A site made largely of aliphatic and aromatic side chains on β-strands offers a binder much greasy surface but few polar groups to set its orientation. This was the problem posed by a PAS fold-4 domain-containing protein from unclassified Betaproteobacteria, approached here with a nanobody. All structures and effects on binding were computed, not measured.

Target: MPILIVDTEGTLIFYNDPAEVILDQRFEETGEMPADEWSGLFAVADEARNPIAQEDRPMMMALSERKPFSRTVWMRCSHREWRHVSITAFPLVGEGGQFLGAQMIFWEV

Starting nanobody: QVQLAESGGGLVQAGGSLRLSCAASGRTFSSVSMGWFRQAPGKERDFVAGIITIIGFTYYADSVKGRFTITRDNYKNTLYLQMDSLKPEDTAVYYCKGIFINVDTKRAYEVWGQGTLVTVSS

In silico complex, binder last:
Amino acid sequence: MPILIVDTEGTLIFYNDPAEVILDQRFEETGEMPADEWSGLFAVADEARNPIAQEDRPMMMALSERKPFSRTVWMRCSHREWRHVSITAFPLVGEGGQFLGAQMIFWEV
Amino acid sequence: QVQLAESGGGLVQAGGSLRLSCAASGRTFSSVSMGWFRQAPGKERDFVAGIITIIGFTYYADSVKGRFTITRDNYKNTLYLQMDSLKPEDTAVYYCKGIFINVDTKRAYEVWGQGTLVTVSS
């Protein structure tokens, strides 16, 4: 299960081993990445193959609206093949309801 | 930083059951996900089961689906693995792993437990 975590600014602050395979990069080597950098690694399109703008992607929607968002999309990272994936993104809250950012998970369908 | 402590390992006959526990202790953290991994002698550490903490989503390795159940008790900050229909090939050291955010620094980090041995005899 690929997991990505962003902070309140959209900075990618963590991704796990399954996500490293997708990104073709290791978190130990890249460290944290600004929103523009990591989101630029992905191409995301709807079921009709129309590009989805960064602000309309599930992770960014979860940050801006502070709500869960799920969507089935075509996605690829860098020069890899397109994958048909279901994405779920949701806000992360700490003790006492403090907003900490958002998390994304996804799987091929 | 969070510390993870596993317990509940032991010797059991094939077809038997065990329940593993992983207690999370520490200050000022938010749990992102938790899971179980295992390492058999001479093999790499393999994924067993995971839970996405906030939404309660559980997922399993194919080799344990239908036999193992992962759960979490939010009040006790404790992760469980109910292992039923155990087979000799389930013999391994079982590790608890968590992904946490320090609510003060806003940094994410991984933590591993020390492991608990499970031996399934034929």
């Amino acid at each position: 299960m690929p997991i990505l975590i962003v902070d309140t600014e959209g900075t990618l602050i963590f991704y796990n081993d399954p996500a490293e395979v997708i990104l073709d990069q290791r978190f130990e080597e890249t460290g944290e990445m600004p929103a523009d950098e990591w989101s630029g690694l992905f191409a995301v399109a709807d079921e009709a193959r129309n590009p989805i703008a960064q602000e309309d992607r599930p992770m960014m929607m979860a940050l801006s609206e502070r709500k869960p968002f799920s969507r089935t999309v075509w996605m690829r990272c860098s020069h890899r093949e397109w994958r048909h994936v279901s994405i779920t993104a949701f806000p992360l809250v700490g003790e006492g309801g403090q907003f900490l950012g958002a998390q994304m998970i996804f799987w091929e369908v | 930083q969070v510390q993870l402590a596993e317990s509940g390992g032991g010797l059991v006959q094939a077809g038997g059951s065990l329940r593993l526990s992983c207690a999370a202790s520490g200050r000022t953290f938010s749990s992102v996900s938790m899971g179980w991994f295992r390492q058999a002698p001479g093999k790499e550490r393999d994924f067993v089961a995971g839970i996405i903490t906030i939404i309660g989503f559980t997922y399993y390795a194919d080799s344990v689906k239908g036999r193992f159940t992962i759960t979490r008790d939010n009040y006790k900050n404790t992760l469980y693995l109910q292992m039923d229909s155990l087979k000799p090939e389930d013999t391994a050291v079982y590790y608890c792993k968590g992904i946490f955010i320090n609510v003060d620094t806003k940094r994410a980090y991984e933590v591993w437990g020390q492991g608990t041995l499970v031996t399934v005899s034929s």

Numbering runs sequentially along each chain and follows no antibody scheme. Initially, the nanobody's CDR1 lay by target I5 and V93, CDR2 covered target F90, and CDR3 reached target F14 and L100. Each candidate was built on and compared with the baseline, the best design up to that point. Replacements are always in the nanobody.

## Candidate 1

The predicted binding call for I99Y+E110M was a large loss. Both original CDR3 residues had rested against target F14, and the variant could not be placed reliably. Crowding around that ring was possible, but neither replacement could be singled out.

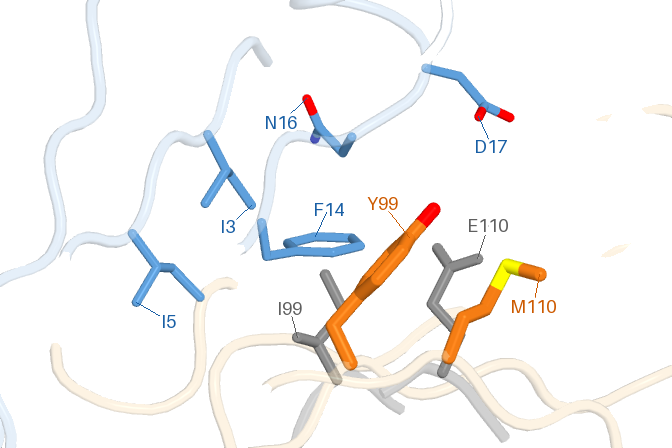
I99Y+E110M near target I3, I5 and F14, with old side chains gray, new ones orange and target residues blue. Here and below, any dashes link polar atoms that lie close in one sampled model; the text counts only contacts that most of the models share.

## Candidate 2

I54Q boosted predicted binding. In CDR2, glutamine kept the isoleucine's contacts with target F90 and L92 and added a hydrogen bond to the target V93 backbone. Its amide probably helped by finding a polar partner beside the greasy patch. This became the baseline.

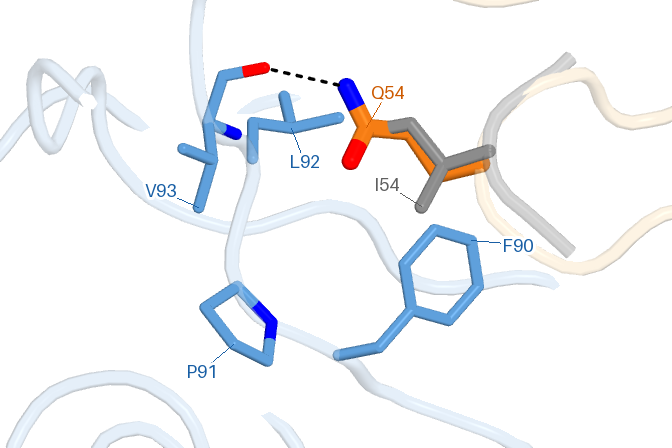
I54Q with target F90, L92 and V93.

## Candidate 3

By the model's reckoning, the V32T variant bound about as well as the baseline. Threonine, similar in shape to valine, preserved this CDR1 position's contact with target I5 and reached target L92, while nanobody E110 left target F14. The replacement was not kept.

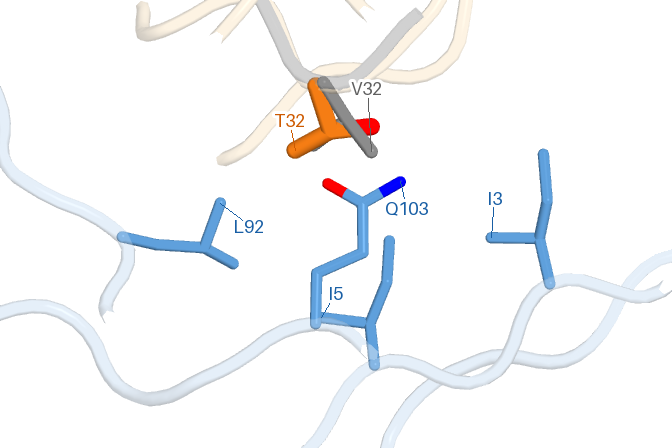
V32T with target I5 and L92.

## Candidate 4

For S30N+S33T, predicted affinity declined. Both CDR1 serines had only grazed the target; N30 now met target G94 and L100, and T33 met target I3. However, nanobody K106 lost target L100 and E110 lost target F14, suggesting that the closer CDR1 fit cost CDR3 some grip.

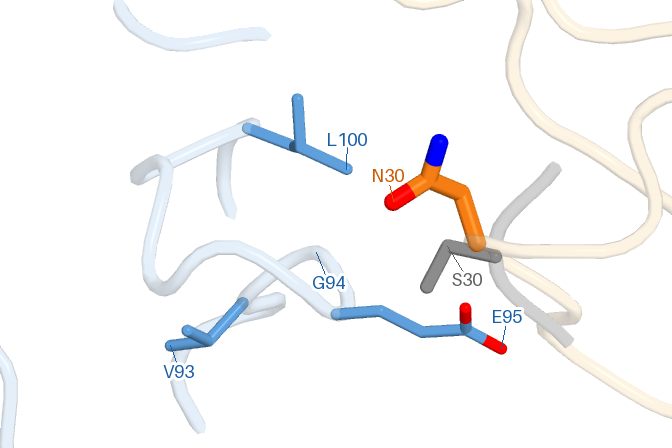
S30N with target V93, G94 and L100.

## Candidate 5

I101V was predicted to be a wash. The smaller CDR3 side chain still touched target L100 and added target L92, and nanobody F29, V32 and V103 also gained contacts. These additions brought no clear benefit, and I101 stayed.

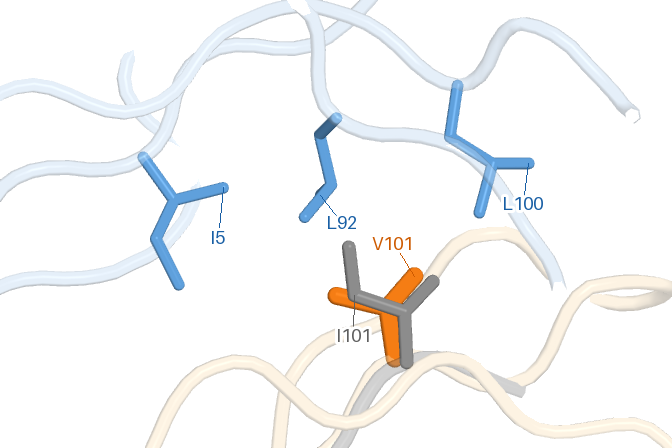
I101V with target L92 and L100.

## Candidate 6

The computed call for F29R+I52T was a loss. In CDR1, F29 had lacked a steady partner, and arginine merely brushed target G94 and E95. In CDR2, threonine held target F90 and I105 but lost target I3. Poorer hydrophobic coverage may have outweighed new contacts from nanobody V32 and F57, though F29R could also have contributed.

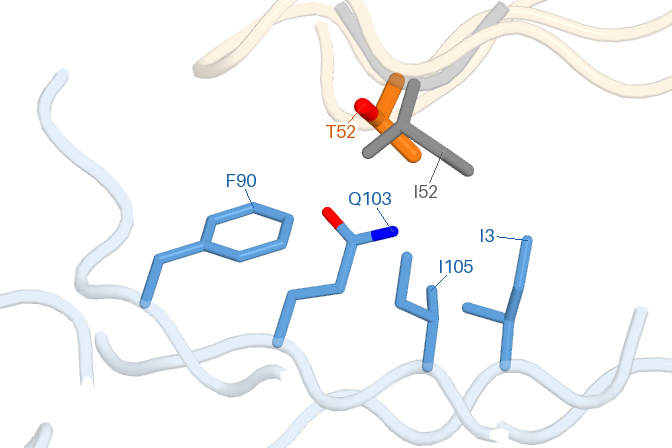
I52T with target I3, F90 and I105.

## Candidate 7

I55W left predicted binding about where it was. The larger CDR2 ring extended from target F90 to P68 and P91, hydrogen-bonding to the P91 backbone. Neighboring contacts shifted: among them, nanobody I52 lost target I3 and Q54 lost target F90. Gains and losses apparently cancelled, and I55 was retained.

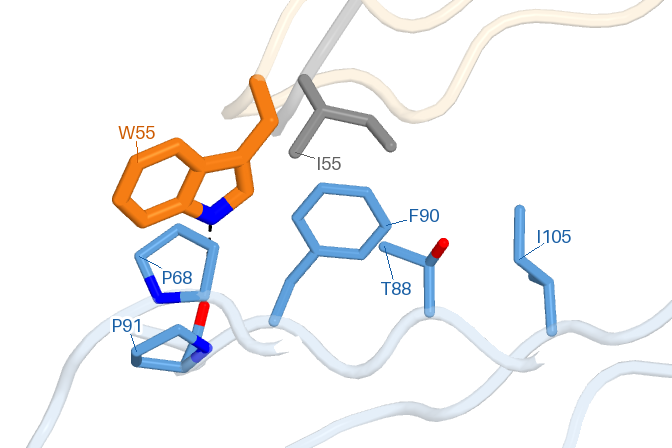
I55W with target P68, F90 and P91.

## Candidate 8

The model rated Q54I+F57Q a far weaker binder than the baseline. No dependable pose replaced the one in which Q54 bonded to target V93 and F57 lay against target M1. Because the starting design had docked with I54, losing the aromatic ring at CDR2 position 57 was the likelier cause of the uncertain placement.

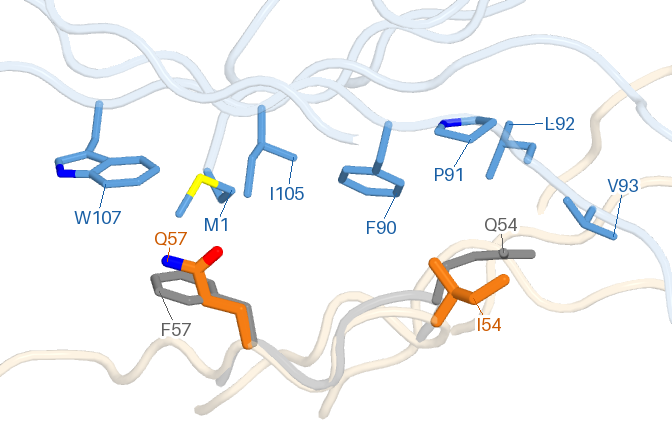
Q54I+F57Q laid onto the baseline's pose, near target M1, F90, V93 and W107.

## Candidate 9

With I99M+E110D, modelled affinity fell. Methionine maintained the contact with target F14, but the shorter aspartate did not, despite carrying glutamate's charge. Side-chain reach may therefore have mattered at position 110, although the paired change left this uncertain.

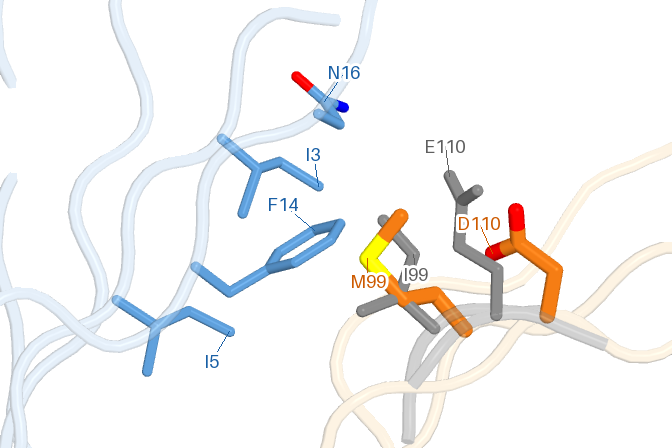
I99M+E110D with target I5, F14 and N16.

## Candidate 10

I55F+E110G brought a large predicted impairment. Phenylalanine touched target T88 as well as F90, but nanobody Q54 lost target F90, and glycine had no side chain to offer target F14. Either disturbance could have been responsible.

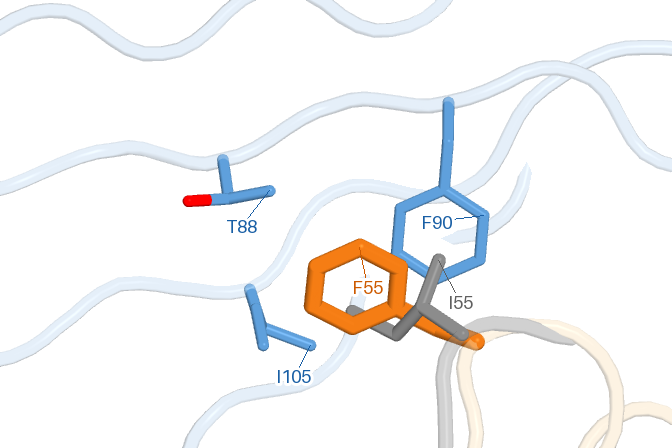
I55F with target T88, F90 and I105.

## Candidate 11

The prediction for I101R+A108H was a large loss. The original CDR3 residues had contacted target L100 and F14, respectively, and the variant had no trustworthy pose. Bulkier, polar side chains plausibly fitted these nonpolar surfaces poorly.

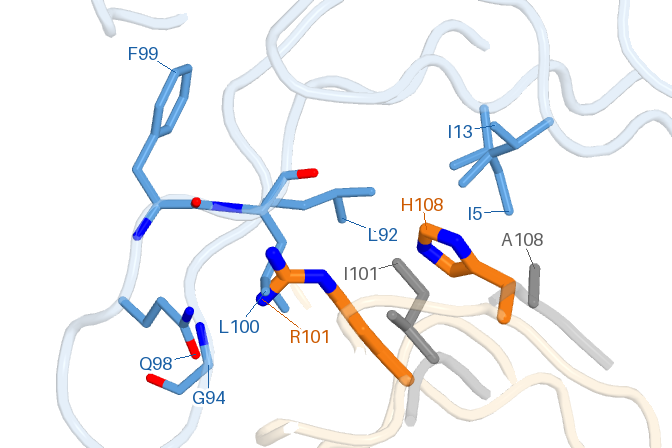
I101R+A108H laid onto the baseline's pose, near target I5, I13 and L100.

## Candidate 12

S33T reduced predicted binding. As in candidate 4, threonine pressed against target I3, which serine had scarcely reached, and nanobody E110 lost target F14. The added methyl group may have shifted the fit, but the lost contact was an incomplete explanation, since V32T had shed it without penalty.

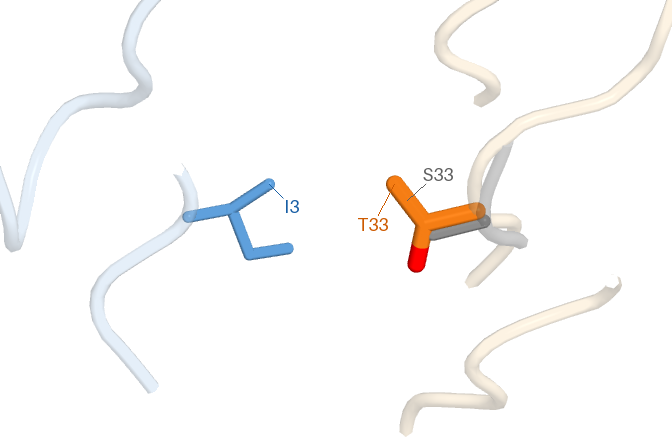
S33T with target I3.

## Candidate 13

In the model, R107H+A108V bound more strongly than the baseline. A108 had touched only target F14, whereas valine spanned target I5, I13 and F14; nanobody V32 and I101 also gained target L92. R107 had formed a salt bridge with target E32 in the starting design but lacked a steady partner in the baseline, as did its replacement. Better hydrophobic filling by valine was a plausible, though not isolated, cause. Both replacements were carried forward.

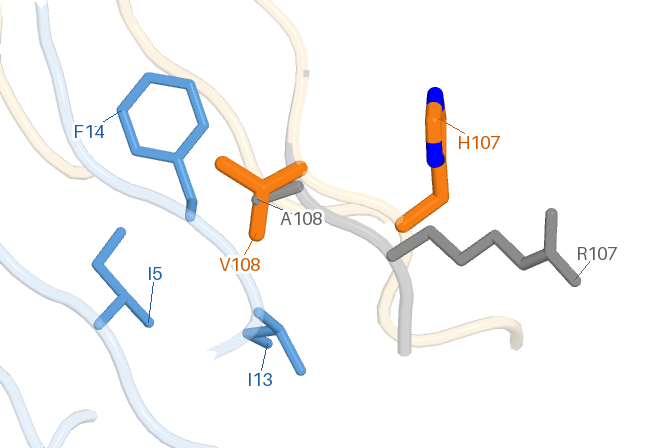
R107H+A108V with target I5, I13 and F14.

## Candidate 14

For S30L+D104E, predicted affinity improved. Leucine turned a glancing CDR1 contact into packing against target L92, while CDR3 position 104 had no steady partner before or after. Nanobody V32 and Q54 gave up target L92, and Q54 lost its hydrogen bond. Leucine may have covered that surface better, although the two replacements were not separated. The pair entered the baseline.

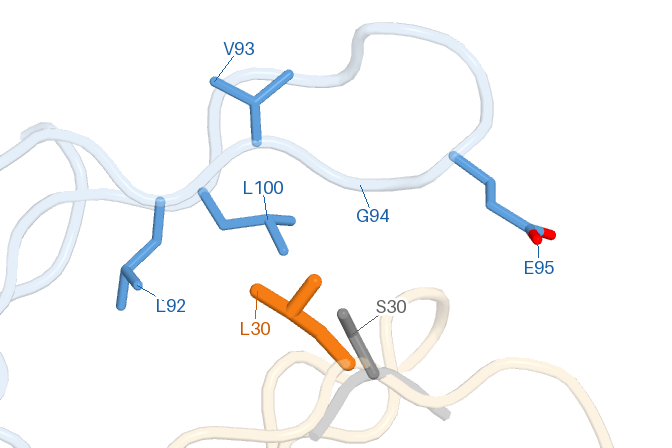
S30L with target L92, V93 and L100.

## Candidate 15

L30K+I52Q amounted to a severe predicted impairment, with no reliable pose. L30 had covered target L92, and I52 had spanned target I3, F90 and I105. Placing a charge and an amide against these hydrophobic residues was probably unfavorable.

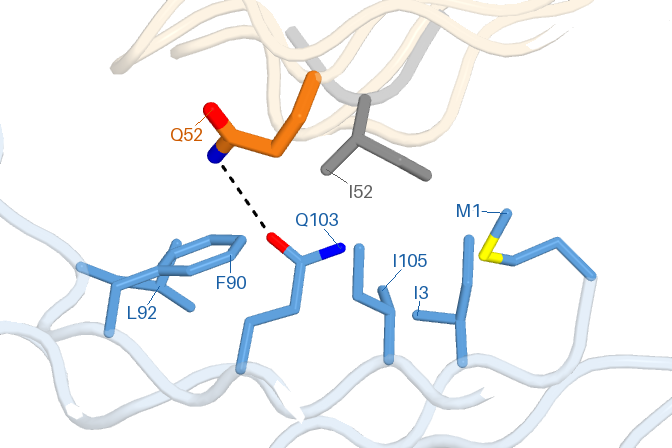
I52Q with target I3, F90 and I105.

## Candidate 16

On the updated baseline, the computed call for I55W was a large loss. Tryptophan again added target P68 and P91 and the P91 backbone bond, and nanobody Q54 regained its bond to target V93. As before, nanobody I52 lost target I3 and Q54 lost target F90, but now L30 also left target L92. A replacement that had been neutral thus seemed incompatible with the newer packing, despite the extra hydrogen bonds.

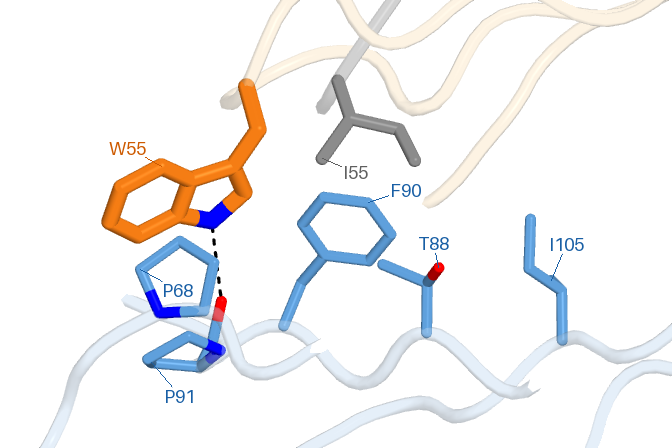
I55W with target P68, F90 and P91.

## Final design and target preferences

The best design was candidate 14, carrying S30L+I54Q+D104E+R107H+A108V. It had a confidently modelled interface and was predicted to bind far better than the starting nanobody.

Final nanobody: QVQLAESGGGLVQAGGSLRLSCAASGRTFLSVSMGWFRQAPGKERDFVAGIITQIGFTYYADSVKGRFTITRDNYKNTLYLQMDSLKPEDTAVYYCKGIFINVETKHVYEVWGQGTLVTVSS

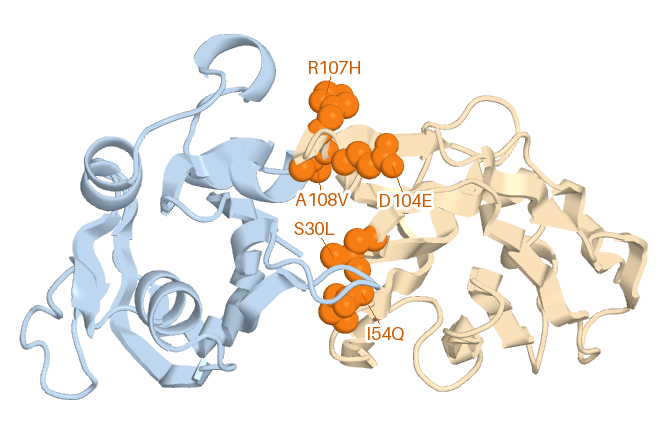
The final complex, with the target pale blue, the nanobody pale orange and side chains differing from the start as orange spheres.

The predictions favored mostly medium-sized hydrophobic side chains across the target's strands. In CDR1, that meant leucine at 30 against target L92, a valine-sized residue at 32 against target I5, and a small serine at 33. In CDR2, they favored isoleucine at 52 over target I3, F90 and I105, isoleucine at 55 on target F90, and an aromatic ring at 57 by target M1 and W107. Glutamine suited position 54, although its hydrogen bond did not persist. In CDR3, valine at 108 covered target I5, I13 and F14, with I99 and the long E110 side chain also on F14, while V103 and K106 met target L100.

The models argued against polar or charged groups at 52 and 57, shortening residue 110, and bulky rings at 55, though much of this evidence came from paired replacements. Additional contacts or hydrogen bonds did not by themselves improve predicted binding, particularly when they displaced existing hydrophobic packing.